# Shaping a minibinder against YdgT

The target is the transcription modulator YdgT from Serratia.

Target sequence: MTDTFDYLMTFRKCSSLDSVEKVYDKLNYSIDNDIEISNMYRAADHRRAELVAGKLFDLGKVPKTLWAQVF

Starting binder: SEERRRRLDELARIFQEKGGLSKKHGRALALAILDVLEENEDDENRDYIYARIFHLAASGTGVPIAEVLEERREIIEALEKVLQ

Predicted complex (target, then binder):
Amino acid sequence: MTDTFDYLMTFRKCSSLDSVEKVYDKLNYSIDNDIEISNMYRAADHRRAELVAGKLFDLGKVPKTLWAQVF
Amino acid sequence: SEERRRRLDELARIFQEKGGLSKKHGRALALAILDVLEENEDDENRDYIYARIFHLAASGTGVPIAEVLEERREIIEALEKVLQ
Repeated sequence: MTDTFDYLMTFRKCSSLDSVEKVYDKLNYSIDNDIEISNMYRAADHRRAELVAGKLFDLGKVPKTLWAQVF
Repeated sequence: SEERRRRLDELARIFQEKGGLSKKHGRALALAILDVLEENEDDENRDYIYARIFHLAASGTGVPIAEVLEERREIIEALEKVLQ
């Protein structure tokens, strides 16, 4: 089972939001298991927040105010 | 649990019917949202939880946050009903 951390490590290879969306699109259609897709969704959003902030965060540690900015 | 299964089915249906997602992707998005809820059951994190959930729903349904406020409102309202 590929978990959220595994997908986050994949997304951390991306240095731009455009790259995140390209990887997201490919994974969204290539993963067959809905649980793994859900893990991927959470990882993609985490990475989007990291790129907006210009900073890495551990899973579950993205500040509240940053989620309002990423909207 | 029975309540978790009910919420999963309702959210997945909303994403399929209103969000334009396939059955598989609607279910995956619903699972992601429920995982966030379960990891943050603490009431002190409600603003964070809702901001995170709405971000996931918007991202998963392809509704541009800045461009389509009315579609976003409908999905947000449906989410609030399910999560009450």

All structures and binding effects described here, however plausible, are computed rather than measured.

## Around the target's Tyr41 and Asp45

The first mutant puts threonine in place of the binder's Ser59, which hydrogen-bonds to target Asp45, and alanine in place of Gly60, which grazes target Tyr24. Predicted affinity increases, making this the running best. Both new residues form backbone hydrogen bonds with Tyr24, while Thr59 rests against target Tyr24 and Arg48, and Ala60 against target Tyr41. The added methyl groups may fill small gaps, though their effects cannot be separated.

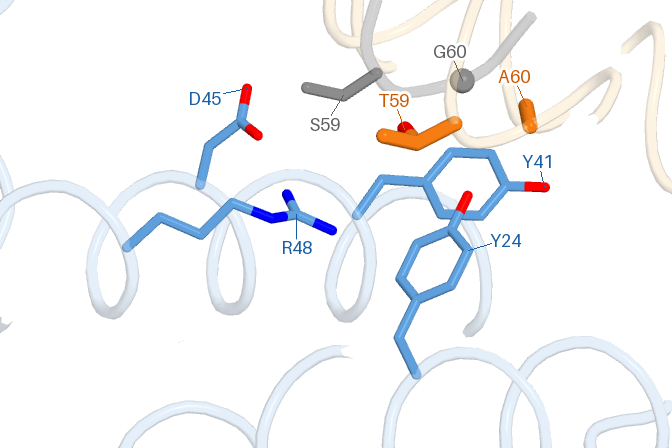
Threonine and alanine in place of Ser59 and Gly60, with old side chains gray, new ones orange, and target Tyr24, Tyr41, Asp45 and Arg48 blue. The close-ups each come from a single predicted structure, whose polar contacts are dashed; the text counts only contacts that most of the models share.

Next comes glutamate in place of the binder's His55, which hydrogen-bonds to target Asp45 and touches Arg48 and Phe71. The mutant comes out behind in the prediction. Glu55 keeps only the Phe71 contact, and its negative charge probably sits poorly near Asp45.

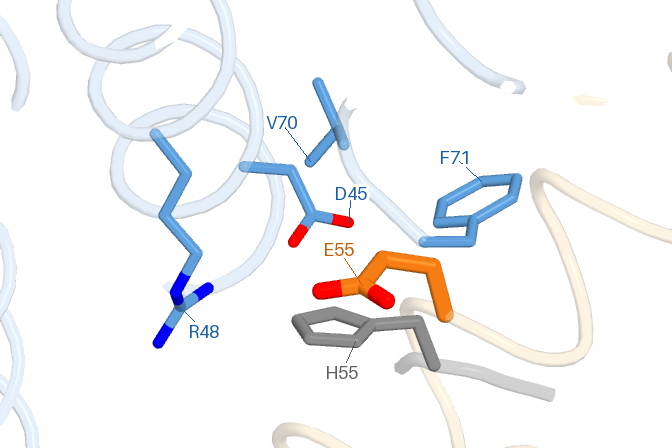
Glutamate in place of His55, near target Asp45, Arg48 and Phe71.

Glutamate goes in place of both Ala28, nestled among target Asp34, Ile37, Ser38 and Tyr41, and Asn40, which skims target Lys64. Predicted affinity decreases sharply. No reliable bound arrangement emerges, perhaps because the space around Ala28 cannot hold a long acidic side chain.

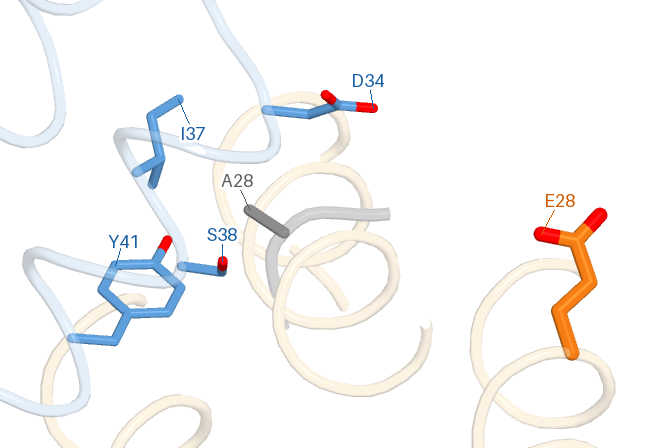
Glutamate in place of Ala28, overlaid on the earlier pose with target Asp34, Ile37, Ser38 and Tyr41.

Another mutant has phenylalanine in place of Arg52, which lies against target Trp67 and Phe71, and tryptophan in place of Thr59, which meets target Tyr24 and Arg48. The calculation disfavors it. Phe52 touches target Asp45 and Trp67, while Trp59 trades Tyr24 for target Glu21. Either the lost charge or the added bulk could be responsible.

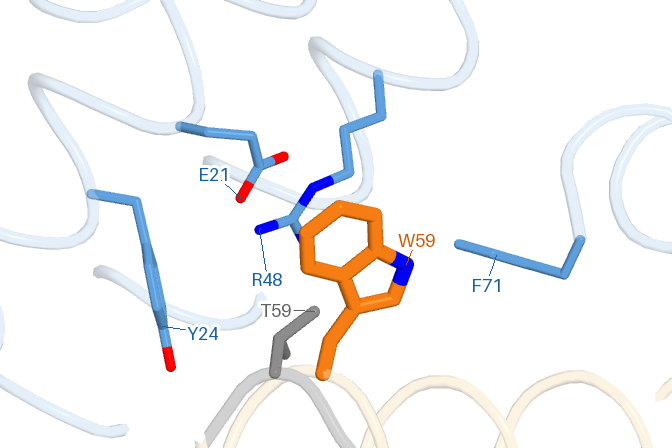
Tryptophan in place of Thr59, with target Glu21, Tyr24 and Arg48.

Glutamine in place of Ala32, which touches target Tyr41 and Arg42, accompanies aspartate in place of Glu39, a salt-bridge partner of Arg42. The pair is predicted to weaken binding. Gln32 gains hydrogen bonds with target Ser38 and Tyr41, but Asp39 loses the salt bridge, probably because it is too short.

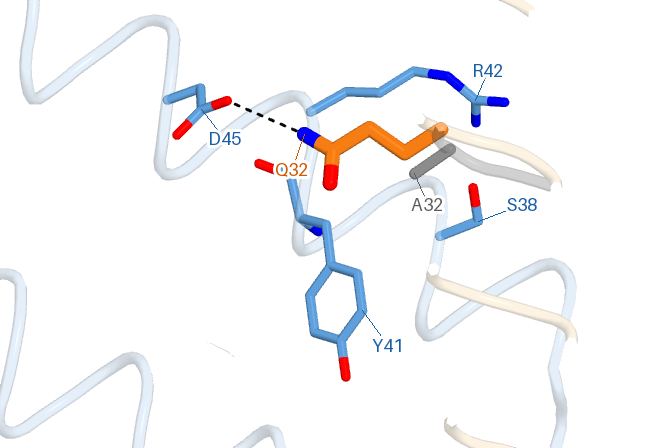
Glutamine in place of Ala32, beside target Ser38, Tyr41 and Arg42.

The binder's His25 hydrogen-bonds to the backbone of target Asn28 and touches Ile37, while its Ala60 meets target Tyr24 and Tyr41. Glycine in place of His25 with leucine in place of Ala60 is predicted to diminish binding greatly. The binder finds no convincing placement. Glycine may loosen the helix as well as remove contacts, and leucine may crowd the tyrosines.

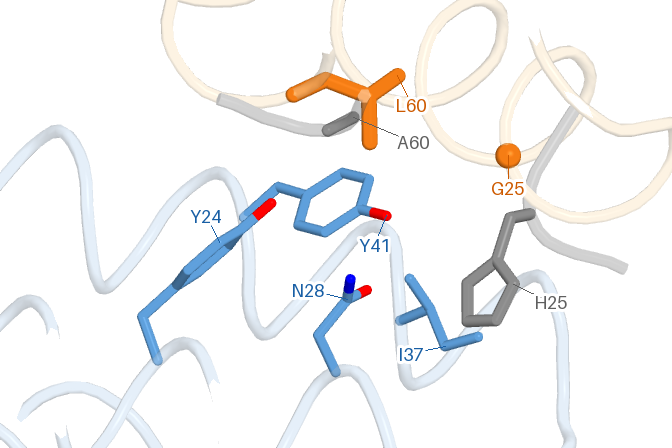
Leucine and glycine in place of Ala60 and His25, with target Tyr24, Asn28, Ile37 and Tyr41.

## The target's Trp67 and Phe71

Methionine is tried in place of Arg52, the binder residue lying against target Trp67 and Phe71. It comes out far behind in the prediction. Met52 retains only Trp67, and binder Tyr48 loses its contact with that ring. Arginine's charge or flat end group, well suited to aromatic neighbors, appears to matter.

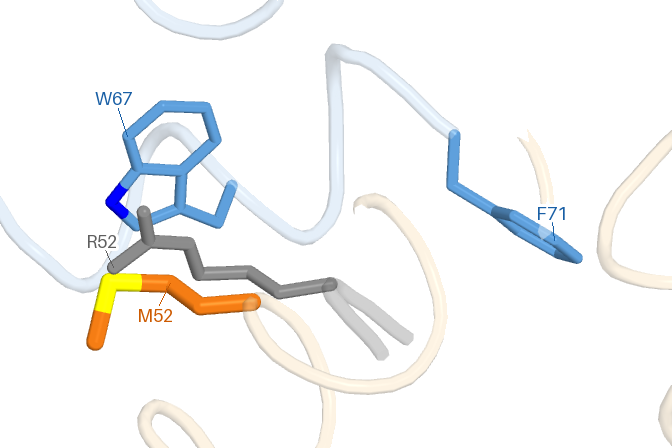
Methionine in place of Arg52, beside target Trp67 and Phe71.

Glutamate in place of Asp43, a loop residue salt-bridged to target Lys64, joins asparagine in place of Ala51, which touches target Phe71. The calculation favors this mutant, and both replacements enter the running best. Glu43 keeps the salt bridge and Asn51 meets target Trp67. Binder His55 leaves target Asp45 and Arg48 for Trp67 and the Gln69 backbone, suggesting that the pair improves the fit against the target's C-terminal end.

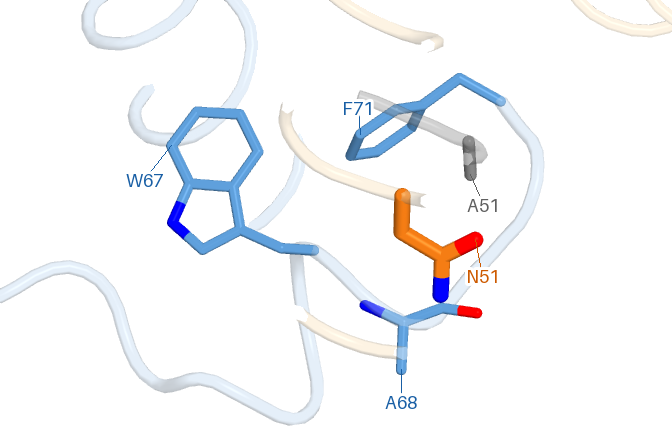
Asparagine in place of Ala51, with target Trp67, Ala68 and Phe71.

## From the target's Asp34 to Lys64

Glutamine goes in place of Arg27, which forms a salt bridge with target Asp34, and leucine in place of Ala60, which rests on target Tyr41. Predicted affinity decreases steeply, and the complex cannot be modelled with confidence. Crowding by Leu60 is again plausible, as is a cost from removing the charge pair.

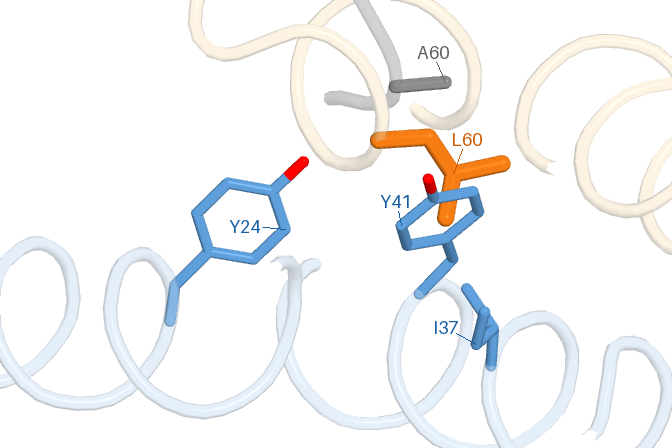
Leucine in place of Ala60, overlaid on the earlier pose with target Tyr24, Ile37 and Tyr41.

Proline in place of Glu43, the binder's salt-bridge partner for target Lys64, is predicted to weaken binding greatly. Pro43 makes no lasting target contact, the binder shifts, and its Tyr48 also leaves Lys64. Both the missing charge and a stiffer loop may contribute.

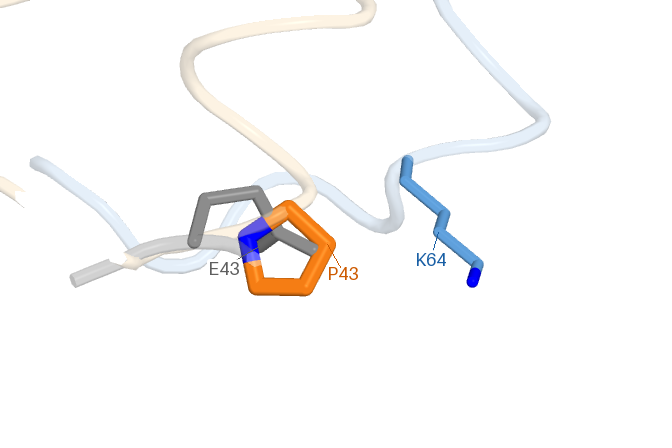
Proline in place of Glu43 near target Lys64, with the old binder overlaid on the new pose.

Isoleucine in place of that same Glu43 is paired with glutamate in place of Ile65, which touches target Val70. The calculation strongly disfavors the combination. Ile43 reaches Lys64 but cannot form a salt bridge, and Glu65 has no stable partner. Each site probably receives the opposite of the chemistry it suits.

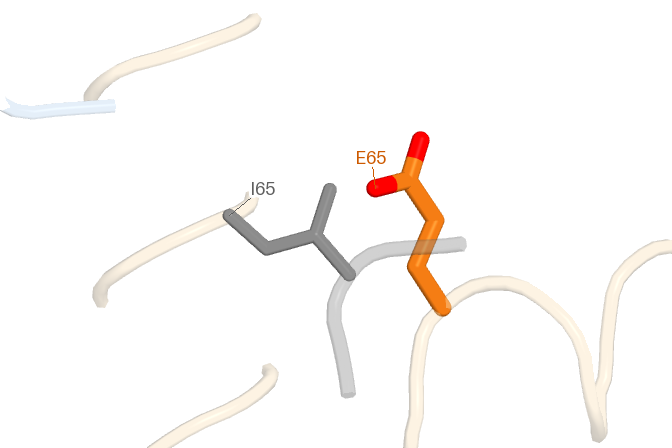
Glutamate in place of Ile65, with the old binder overlaid on the new pose.

The binder's Lys24 bonds to target Asp32 and the Ile31 backbone and touches Ile37, while its Leu56 meets target Tyr41, Arg42 and Asp45. With isoleucine in place of Lys24 and tyrosine in place of Leu56, predicted affinity decreases sharply. Ile24 makes close contacts but loses the salt bridge and hydrogen bond. Tyr56 hydrogen-bonds to Asp45, yet binder Ala28 and Ala32 lose some packing, so the ring may disturb the fit nearby.

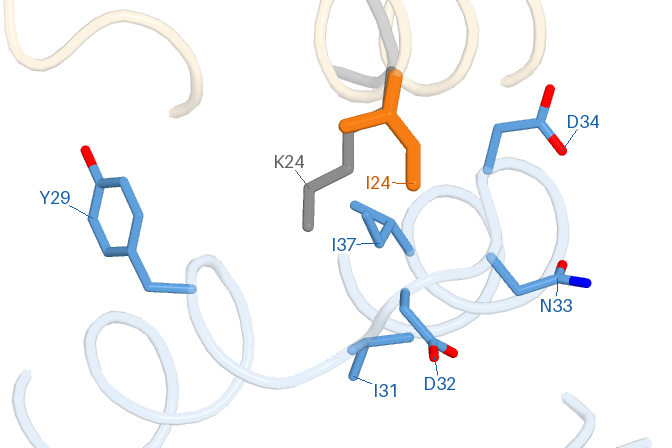
Isoleucine in place of Lys24, with target Ile31, Asp32, Asp34 and Ile37.

## Along and behind the binder's contact helices

Isoleucine goes in place of the binder's Ala57, which has no persistent target contact. This is predicted to boost binding, and it joins the running best. Ile57 has no steady partner on the target either, so contacts do not explain the gain. It might improve packing within the binder.

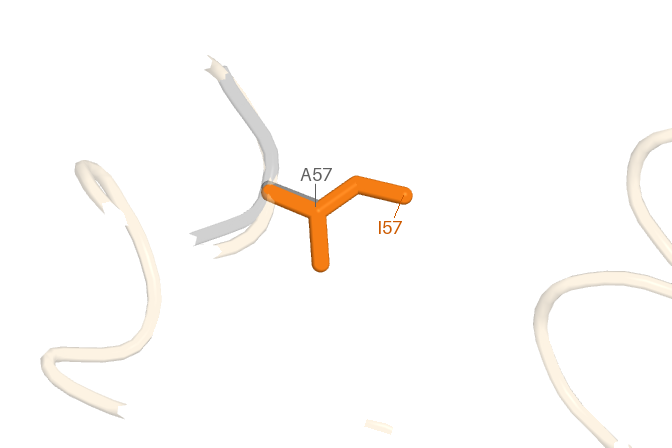
Isoleucine in place of the binder's Ala57.

Leucine in place of Ala28, surrounded by target Asp34, Ile37, Ser38 and Tyr41, comes with glutamine in place of Leu31, which touches target Asp34 and Ile35. The mutant falls far behind in the prediction, with no dependable binding geometry. Position 28 again seems short of room, though losing Leu31's hydrophobic surface could also hurt.

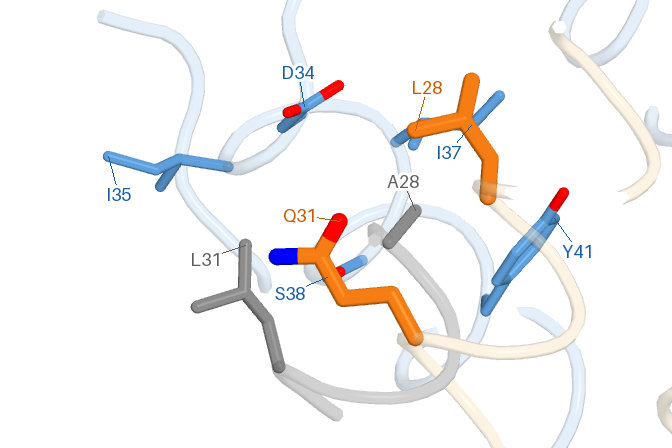
Leucine and glutamine in place of Ala28 and Leu31, with target Asp34, Ile35, Ile37, Ser38 and Tyr41.

Phenylalanine goes in place of both Leu29, which brushes target Tyr41, and Tyr48, which lies against target Lys64 and Trp67. The predicted decrease in affinity is large. Phe29 settles against Tyr41 while binder Ala28 loses that contact, and Phe48 keeps only Lys64. Crowding and the missing hydroxyl are both possible causes.

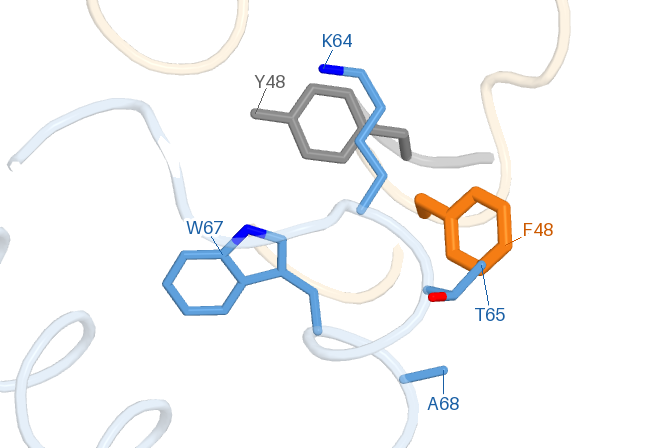
Phenylalanine in place of Tyr48, beside target Lys64 and Trp67.

Serine in place of Ala12, a residue of the binder's first helix without steady target contacts, leaves predicted affinity about the same. Ser12 also stays off the interface, which likely explains the indifference, and the running best keeps alanine.

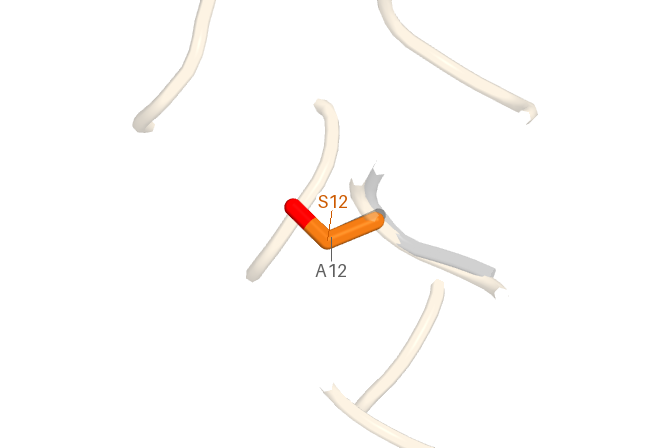
Serine in place of the binder's Ala12.

Glutamate returns in place of His55, which now touches target Trp67 and Phe71 and hydrogen-bonds to the backbones of Trp67 and Gln69. It is strongly disfavored by the calculation, which settles on no trustworthy complex. A charged glutamate offers neither a ring nor a side-chain hydrogen-bond donor, which could explain both of its results here.

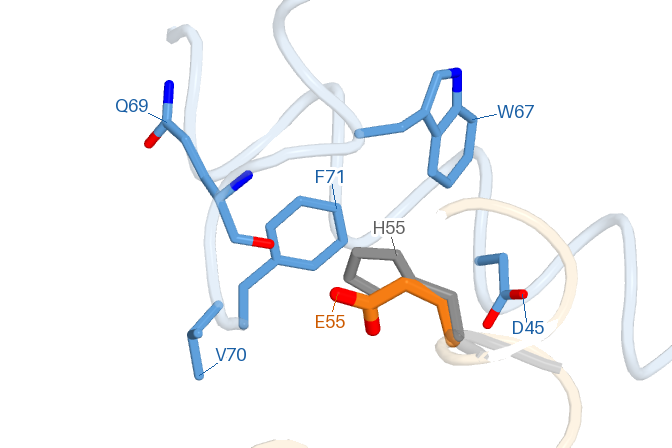
Glutamate in place of His55, overlaid on the earlier pose with target Asp45, Trp67, Gln69 and Phe71.

Phenylalanine in place of Leu56, which meets target Tyr41, Arg42 and Asp45, is combined with leucine in place of Ile65, the neighbor of target Val70. Together they are predicted to diminish binding greatly. Phe56 keeps those partners but loses the backbone hydrogen bond with Asp45, and Leu65 loses Val70. Shape seems to matter beyond hydrophobicity alone.

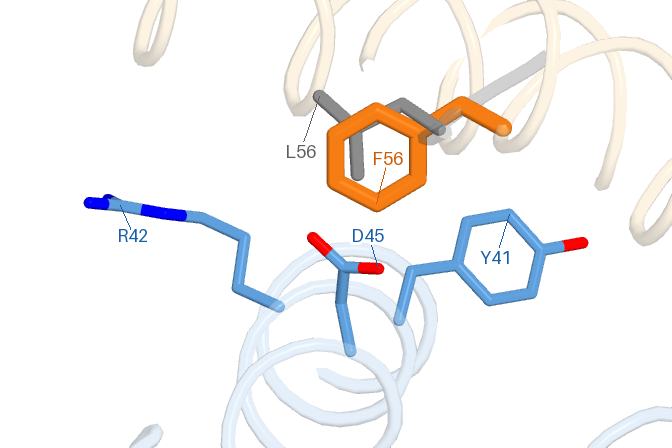
Phenylalanine in place of Leu56, with target Tyr41, Arg42 and Asp45.

## The whole interface

The best design overall carries Glu43, Asn51, Ile57, Thr59 and Ala60. It comes out far ahead of the start in the prediction, with a confidently modelled interface.

Final binder: SEERRRRLDELARIFQEKGGLSKKHGRALALAILDVLEENEDEENRDYIYNRIFHLIATATGVPIAEVLEERREIIEALEKVLQ

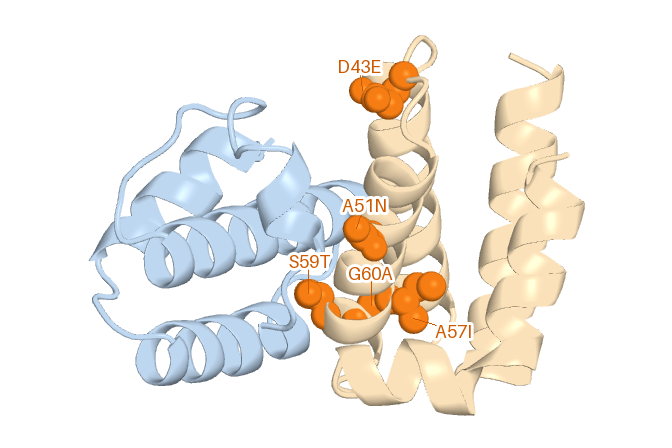
The final complex, with the target pale blue, the binder pale orange and side chains that differ from the start as orange spheres.

The predictions favor a binder that answers YdgT's charges: Lys24 and Arg27 opposite target Asp32 and Asp34, Asp35 and Glu39 opposite target Arg42, and Glu43 opposite target Lys64. Around target Ser38 and Tyr41, they favor a close fit, with alanine at binder positions 28, 32 and 60, threonine at 59 and leucine at 56.

The target's Trp67, Val70 and Phe71 are best covered in the models by the binder's Tyr48, Asn51, Arg52, His55 and Ile65, with Ile57 helping away from direct contact. Single replacements support the choices at 43, 52, 55 and 57, while the others rest on paired replacements or modelled contacts alone. The calculations argue against removing salt bridges, giving up arginine at 52, placing an acid at 55, or pushing bulky side chains into the closely packed center.